The target is a hemerythrin-like domain-containing protein, and the binder is a 68-residue helical minibinder.

Target sequence: MERKMMPVAPLMIEHRLIERMIKAISNELTHIETTGEINPGFVDMAVDFIRTYTDHCHHGKEEEILFRDLQDKPLSEDLRVTLNELIEEHRKGRQMVAELVAAKEEYIRGRRESVSRIVACMRYLVDFYPVHIEKEDQHFFLPCMRYFTQDEKDAMLQEEYDFDRNLVHDKYRTIVENVEGATAGKKA

Starting binder: QTIFEEIKEEGESFADVLKRYKKFHNISDKEYDEIFDAFMDVMKGYAKEQGLSDDEIDEIMDYLRELR

Predicted complex (target, then binder):
Amino acid sequence: MERKMMPVAPLMIEHRLIERMIKAISNELTHIETTGEINPGFVDMAVDFIRTYTDHCHHGKEEEILFRDLQDKPLSEDLRVTLNELIEEHRKGRQMVAELVAAKEEYIRGRRESVSRIVACMRYLVDFYPVHIEKEDQHFFLPCMRYFTQDEKDAMLQEEYDFDRNLVHDKYRTIVENVEGATAGKKA
Amino acid sequence: QTIFEEIKEEGESFADVLKRYKKFHNISDKEYDEIFDAFMDVMKGYAKEQGLSDDEIDEIMDYLRELR
Repeated sequence: MERKMMPVAPLMIEHRLIERMIKAISNELTHIETTGEINPGFVDMAVDFIRTYTDHCHHGKEEEILFRDLQDKPLSEDLRVTLNELIEEHRKGRQMVAELVAAKEEYIRGRRESVSRIVACMRYLVDFYPVHIEKEDQHFFLPCMRYFTQDEKDAMLQEEYDFDRNLVHDKYRTIVENVEGATAGKKA
Repeated sequence: QTIFEEIKEEGESFADVLKRYKKFHNISDKEYDEIFDAFMDVMKGYAKEQGLSDDEIDEIMDYLRELR
């Protein structure tokens, strides 16, 4: 008996772990607001989670598999608008993480005004991700499944599993290549 | 296919994927239940948005509970 598997199910499961990390960030934000103290180690761990798990892995599968395959489908006006919003929201999330990193680096250098920038970035992320996730879970993923045949859904799900299997190898190969390029440039 | 039947099939698919995920990643029964509960909340909201009656929604939620 062939089971009918939907490719958005792994994405919805991943949202639950992302929500747990967002809650942890929210709790840390409360601590910062109470004490005035920034824990750069926490910020580094949160940034790593968001850039690797949320962006490289999760948004990577959304953009490179799901959104790619939706581009040529005759989406309703509302779903087309939502697709474009989600793409822009991914870009904005990346920008805010970069701002958070920059603010954390200023904090380490002793710039006291960076505390307010760190708080603003963390608050943005804590407010942003639950709304973004609800839009995907409740308003986008499920309606989009109507545009795919079962063969297309099965292929997408397999591609998602392959994406996950290769992620660690691809990530660290790229890191090594970037380090090698930077070293070569310094000697040149 | 009706929205009612679509949601039931999606629930079946989610349950199968989650059971595989739990086995592969060694997720506890507690975490499994939390993930499933979150999915049920999503499906309830989706069903309301699609215009299902309270009775239809109650029936769907009962069906999803049986899939757990």

The target's site is mostly helical. Met5, Met6, Ala9, Pro10, Met12, Ile13, Leu142 and Pro143 offer nonpolar surface, accompanied by polar Arg16, Arg20, Asp137, Gln138 and Arg146.

All structures and shifts in binding here are predicted, and none is measured. Each round changes the template, the best binder so far. Changed residues always belong to the binder.

## Round 1: Position 13

Ser13 lies against target Met5 and Met6, hydrogen bonding to the latter's backbone. What does Ser13 to Thr do?

Result: The ranking is about level, and the template stays. Threonine keeps both methionine contacts and bonds to the backbone of target Lys4 instead, apparently an even trade.

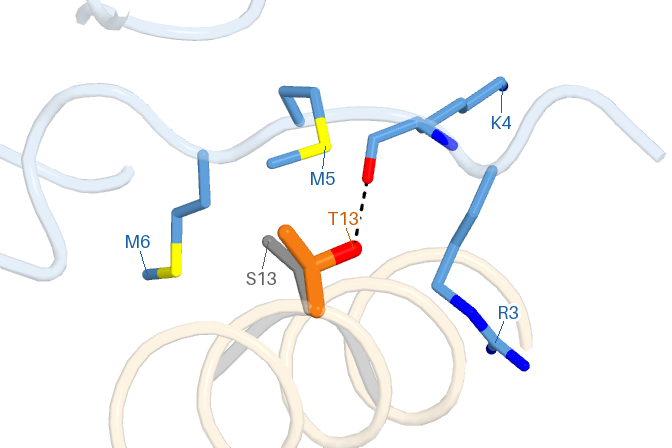
Ser13 to Thr, with the old side chain gray, the new one orange, and target Arg3, Lys4, Met5 and Met6 blue. In every panel, a dashed line is a polar contact in that particular model; the text counts only contacts that most of the models share.

## Round 2: Positions 14, 20, 45, 49

Phe14 touches target Ala9 and Ile13, binder Arg20 meets target Tyr161, Gly45 grazes target Gln138, and Glu49 hydrogen bonds to target His139. What about Phe14 to Leu, Arg20 to Tyr, Gly45 to Asp and Glu49 to Met?

Result: The design ranks far worse. The binder shifts, pairing Asp45 with target Arg3 and losing Ser13's packing.

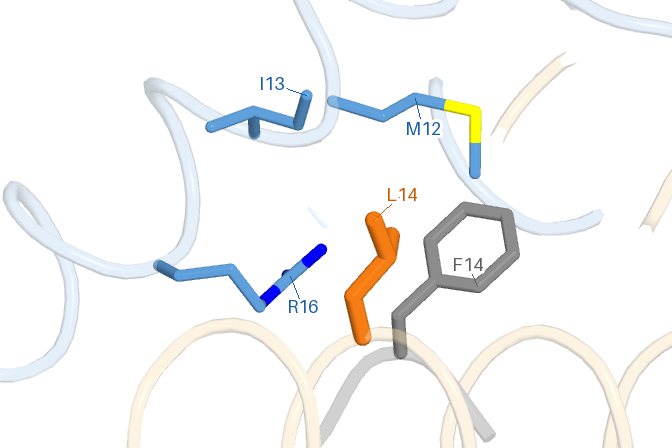
Phe14 to Leu beside target Met12, Ile13 and Arg16, with the old binder overlaid on the new pose.

## Round 3: Positions 31, 43

Glu31 forms a salt bridge with target Arg20, and Met43 rests on target Leu142. How do Glu31 to Lys and Met43 to Phe fare?

Result: They come out far behind in the prediction, with no reliable placement. Repulsion between lysine and arginine is plausible, though the bulky ring could also contribute.

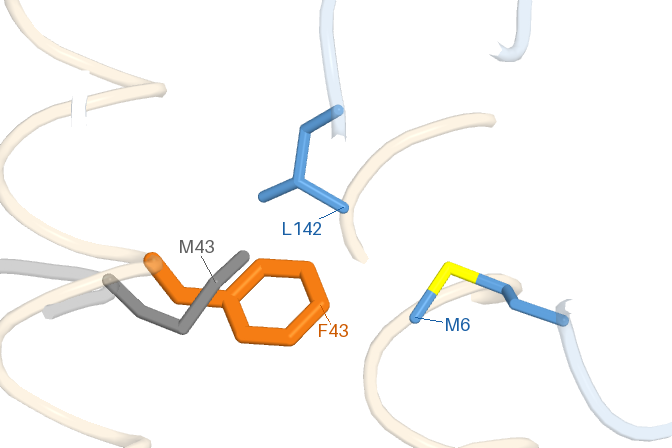
Met43 to Phe near target Met6 and Leu142.

## Round 4: Positions 6, 13, 20, 35

Glu6 pairs with target Arg146, Ser13 with the target's Met6 backbone and binder Arg20 with target Tyr161, while Ile35 touches target Ile13 and Arg16. What follows from Glu6 to Ser, Ser13 to Glu, Arg20 to Tyr and Ile35 to Leu?

Result: This set ranks far worse. Glu13 gains a salt bridge to target Lys153, which may not repay the lost bonds to target Arg146 and Met6.

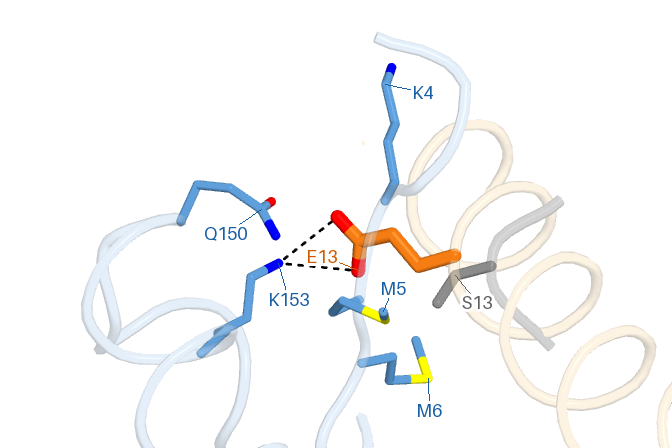
Ser13 to Glu among target Lys4, Met6 and Lys153.

## Round 5: Positions 3, 21

Ile3 brushes target Arg146, and Tyr21 covers target Ile13. What happens with Ile3 to Glu and Tyr21 to Ile?

Result: The pair falls far behind, and its binding position is uncertain. Losing aromatic cover over target Ile13 may matter.

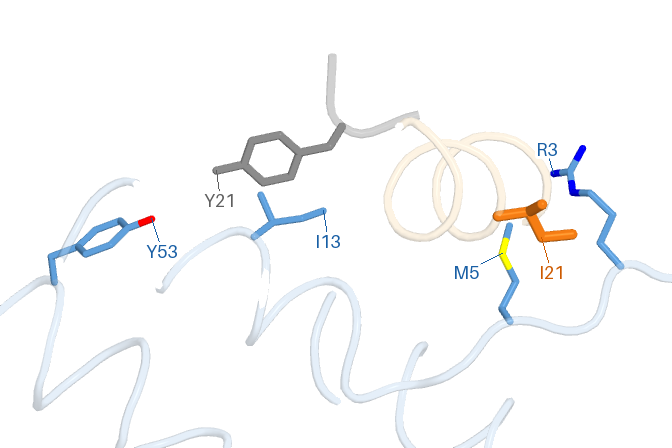
Tyr21 to Ile, overlaid on the earlier pose, near target Met5, Ile13 and Tyr53.

## Round 6: Positions 14, 21, 31, 35

Phe14, Tyr21 and Ile35 all contact target Ile13, while Glu31 pairs with target Arg20. What of Phe14 to Ile, Tyr21 to Gln, Glu31 to Gln and Ile35 to Leu?

Result: The variant ranks far worse and cannot be placed confidently. Removing two rings and a charge probably strips away too much.

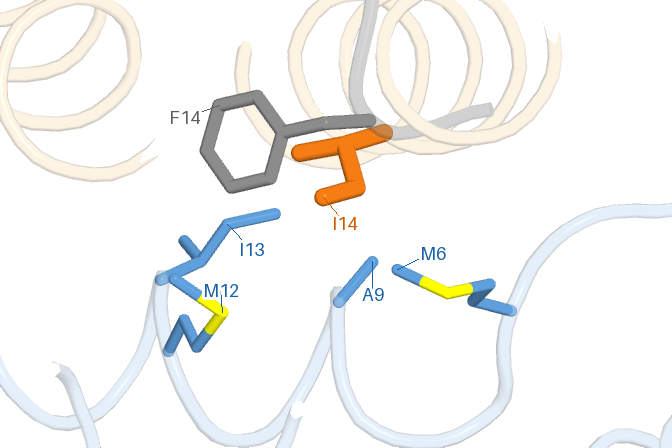
Phe14 to Ile beside target Ala9, Met12 and Ile13.

## Round 7: Positions 16, 42, 46, 50

Asp16 touches target Arg3 and Met5, Val42 target Met12 and Asp137, and Tyr46 target Leu142 and Pro143. Tyr46 and Gln50 hydrogen bond to target Arg146. How do Asp16 to Glu, Val42 to Tyr, Tyr46 to Met and Gln50 to Asp compare?

Result: They land far behind. The binder moves and Tyr42 takes over Tyr46's partners, perhaps because a ring fits poorly where valine sat.

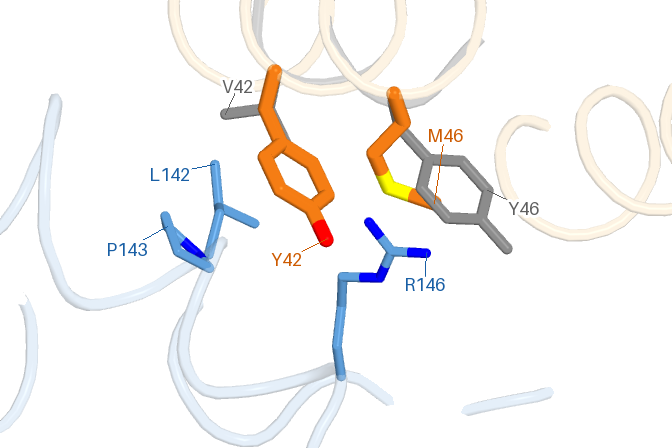
Val42 to Tyr and Tyr46 to Met by target Leu142, Pro143 and Arg146, with the old binder overlaid on the new pose.

## Round 8: Position 20

Binder Arg20 leans on target Tyr161. What does Arg20 to Ile do alone?

Result: It ranks worse. Isoleucine only skims target Met5, and is probably too short to reach the tyrosine.

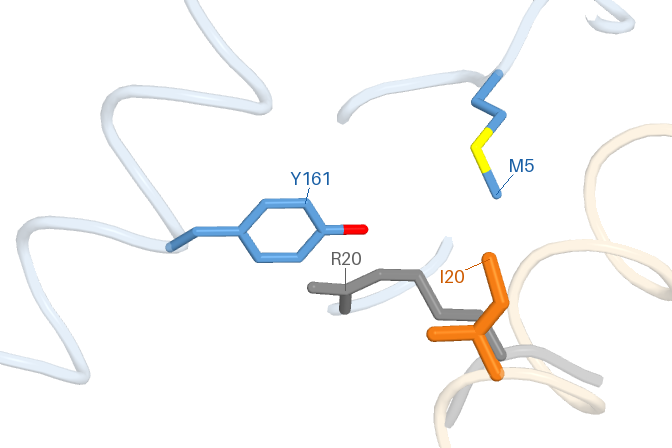
Arg20 to Ile with target Met5 and Tyr161.

## Round 9: Positions 10, 13, 45, 46

Glu10 and Ser13 touch target Met6, Gly45 grazes target Gln138, and Tyr46 covers target Leu142 and Pro143. What about Glu10 to Ile, Ser13 to Trp, Gly45 to Thr and Tyr46 to Val?

Result: The prediction puts this far behind, with no dependable pose. Tryptophan may crowd the target's loop, though no change is isolated.

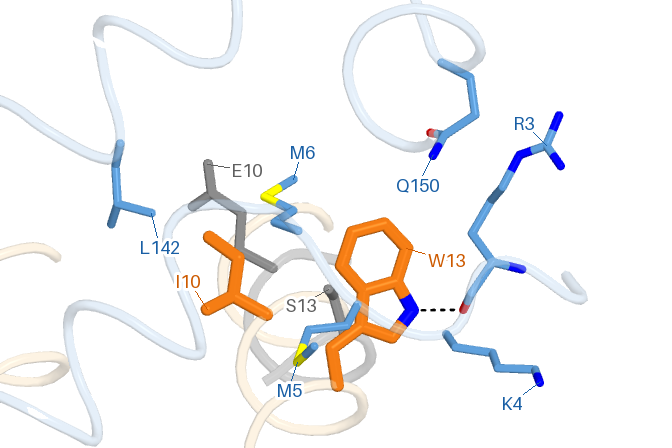
Ser13 to Trp and Glu10 to Ile near target Met5, Met6 and Leu142.

## Round 10: Positions 14, 31, 38, 46

Phe14 meets target Ala9 and Ile13, Glu31 target Arg20, Ala38 target Arg16, and Tyr46 target Leu142, Pro143 and Arg146. Where do Phe14 to Tyr, Glu31 to Met, Ala38 to Leu and Tyr46 to Ala lead?

Result: The design ranks far worse. In a shifted pose, Tyr14 has no stable partner and Ala46 reaches only target Leu142, suggesting that lost ring packing contributes.

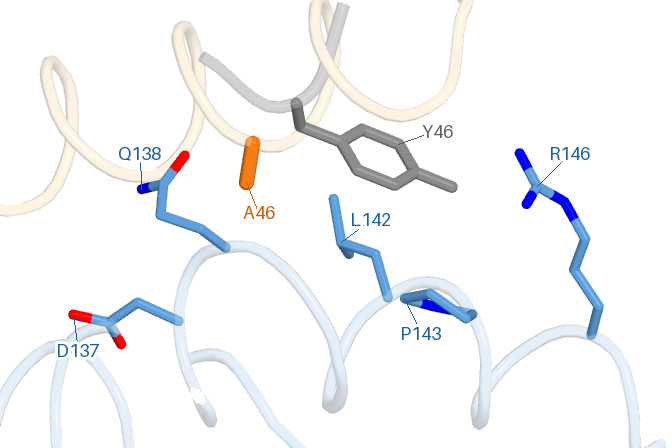
Tyr46 to Ala opposite target Leu142, Pro143 and Arg146.

## Round 11: Positions 6, 20, 42, 46

Glu6 and Tyr46 bond to target Arg146, binder Arg20 touches target Tyr161, and Val42 meets target Met12 and Asp137. What comes of Glu6 to Trp, Arg20 to Leu, Val42 to Met and Tyr46 to Ser?

Result: Together they come out far behind. Trp6 reaches target Leu142 and Met42 adds target Gln138, but Leu20 and Ser46 hardly make contact, which likely outweighs those gains.

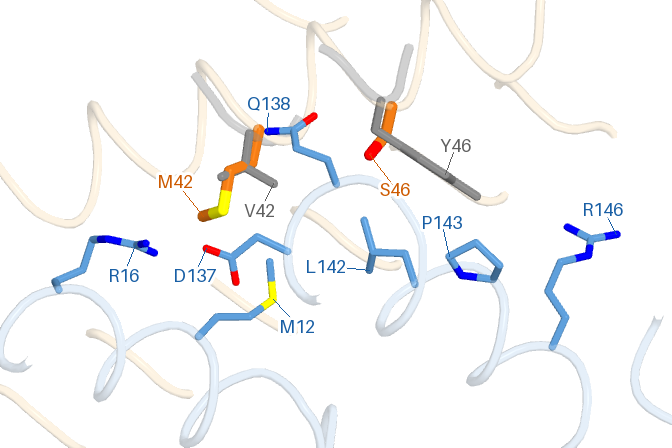
Val42 to Met and Tyr46 to Ser by target Met12, Asp137, Gln138 and Leu142.

## Round 12: Positions 3, 14, 31, 38

Ile3 skims target Arg146, Phe14 touches target Ala9 and Ile13, Glu31 target Arg20, and Ala38 target Arg16. How about Ile3 to Leu, Phe14 to Met, Glu31 to Leu and Ala38 to Thr?

Result: This ranks far worse, with no trustworthy arrangement. The missing ring and salt bridge are both suspects.

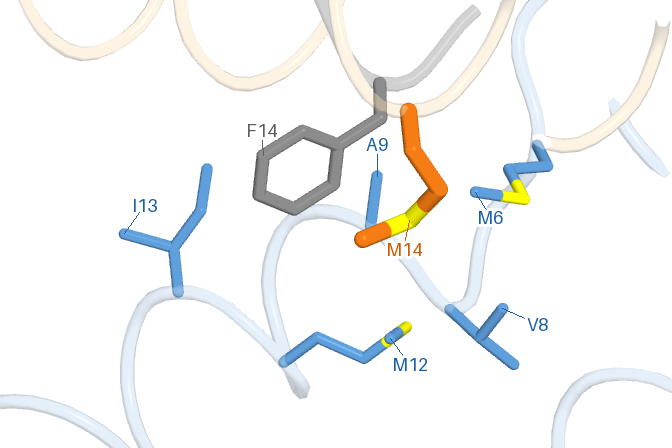
Phe14 to Met, overlaid on the earlier pose, near target Ala9, Met12 and Ile13.

## Round 13: Positions 14, 39

Phe14 rests on target Ala9 and Ile13, and Phe39 on target Met12. What do Phe14 to Val and Phe39 to Val do?

Result: The binder drops far behind and finds no convincing position. Two valines probably cannot fill the space the rings occupied.

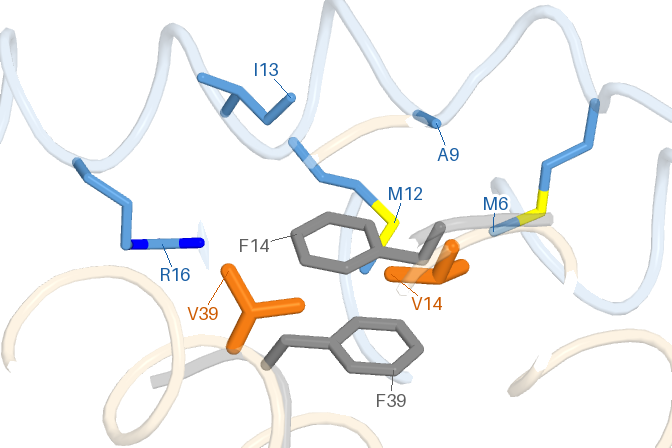
Phe14 to Val and Phe39 to Val, overlaid on the earlier pose, against target Ala9, Met12 and Ile13.

## Round 14: Position 45

Gly45 scarcely reaches target Gln138. What does Gly45 to Asn do?

Result: It ranks better and becomes the template. Asparagine lies against target Gln138 and hydrogen bonds to it, likely helping by supplying a polar partner where glycine has no side chain.

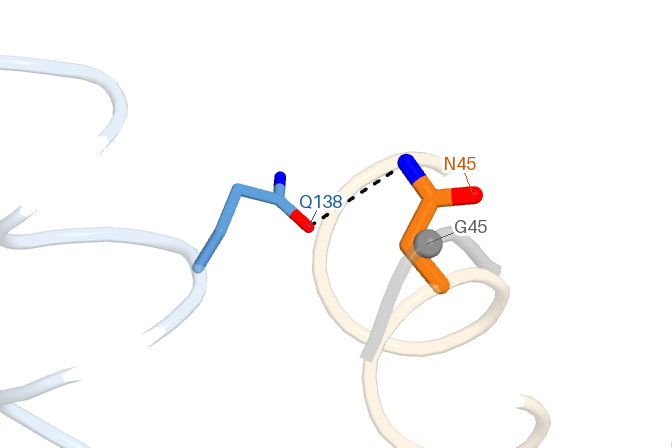
Gly45 to Asn beside target Gln138.

## Round 15: Positions 10, 46

In this template, Glu10 grazes target Met6, Leu142 and Met145, while Tyr46 covers target Leu142 and Pro143. How do Glu10 to Met and Tyr46 to Phe fare?

Result: The pair comes out ahead, and both are carried forward. Met10 settles against target Met6 and Leu142, and Phe46 keeps the ring contacts. Shedding a charge and a hydroxyl plausibly suits this greasy patch, though their shares are unknown.

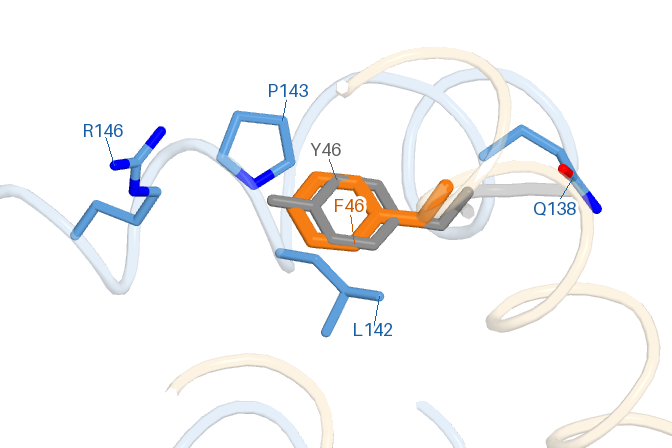
Tyr46 to Phe against target Leu142 and Pro143.

## Round 16: Positions 3, 10, 42, 46

Ile3 now touches target Arg146, Met10 and Phe46 share target Leu142, and Val42 meets target Met12 and Asp137. What about Ile3 to Val, Met10 to Gln, Val42 to Trp and Phe46 to Tyr?

Result: The combination ranks far worse, although Tyr46 hydrogen bonds to target Arg146. Val3 and Gln10 make little contact. Trp42 reaches target Arg16 while binder Ala38 and Phe39 lose their packing, suggesting crowding.

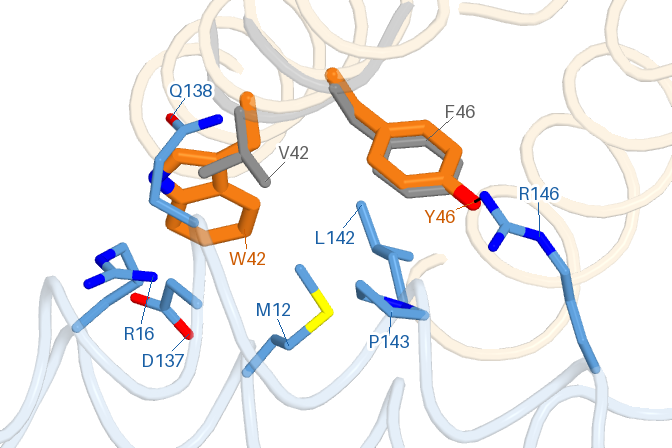
Val42 to Trp and Phe46 to Tyr among target Met12, Arg16, Leu142 and Arg146.

## Round 17: Positions 16, 42, 49, 63

Asp16 and Tyr63 have no stable target partner in the template, Val42 meets target Met12 and Asp137, and Glu49 hydrogen bonds to target His139. What follows from Asp16 to Pro, Val42 to Ile, Glu49 to Ser and Tyr63 to Lys?

Result: This design ranks better, and all four are kept. Pro16 rests on target Met5, Ile42 retains valine's partners, and Ser49 and Lys63 make no lasting contact. Extra nonpolar packing may explain the gain, but no single change can claim it.

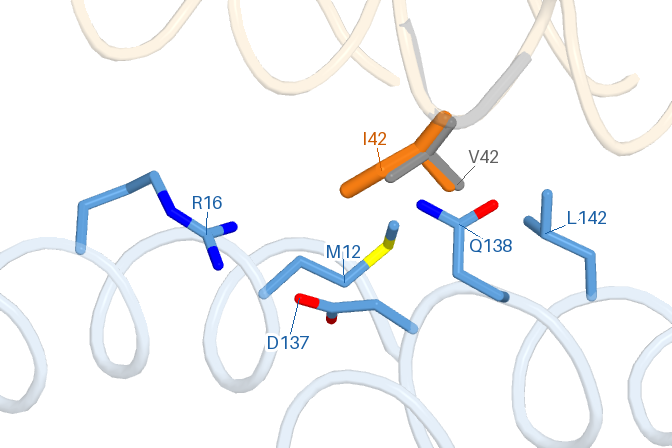
Val42 to Ile beside target Met12 and Asp137.

## What the target wants

The best design, from round 17, ranks far better than the start and has a confidently predicted interface. It carries Met10, Pro16, Ile42, Asn45, Phe46, Ser49 and Lys63.

Final binder: QTIFEEIKEMGESFAPVLKRYKKFHNISDKEYDEIFDAFMDIMKNFAKSQGLSDDEIDEIMDKLRELR

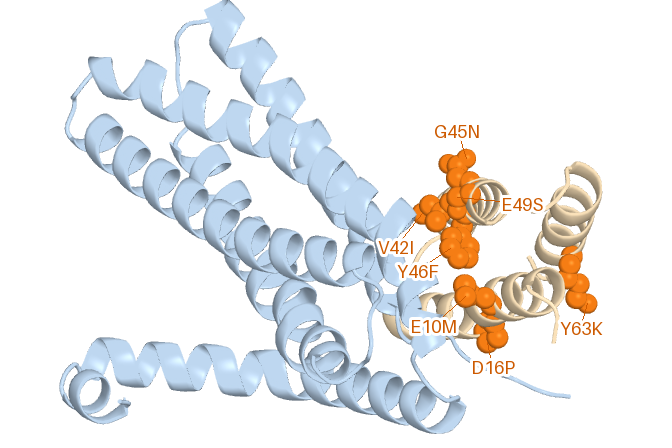
The final complex, with the target pale blue, the binder pale orange and changed side chains as orange spheres.

The predictions favor a nonpolar center, with binder Phe14, Val17, Leu18, Tyr21, Ile35 and Phe39 covering the target helix from Ala9 to Ile13. They also favor methionine at binder position 10 and an aromatic ring at 46 against target Leu142, with valine or isoleucine at 42.

Around that center, the favored binder has a small hydroxyl side chain at 13 for the target's loop, a long arginine at 20 for target Tyr161, and asparagine at 45 for target Gln138, the only gain traced to one change. Binder Glu6 and Glu31 pair with target Arg146 and Arg20.

The predictions disfavor shrinking the interface rings, placing large aromatics at 13 or 42, and removing those salt bridges. These warnings come from combined changes, so they describe patterns rather than the cost of any one residue.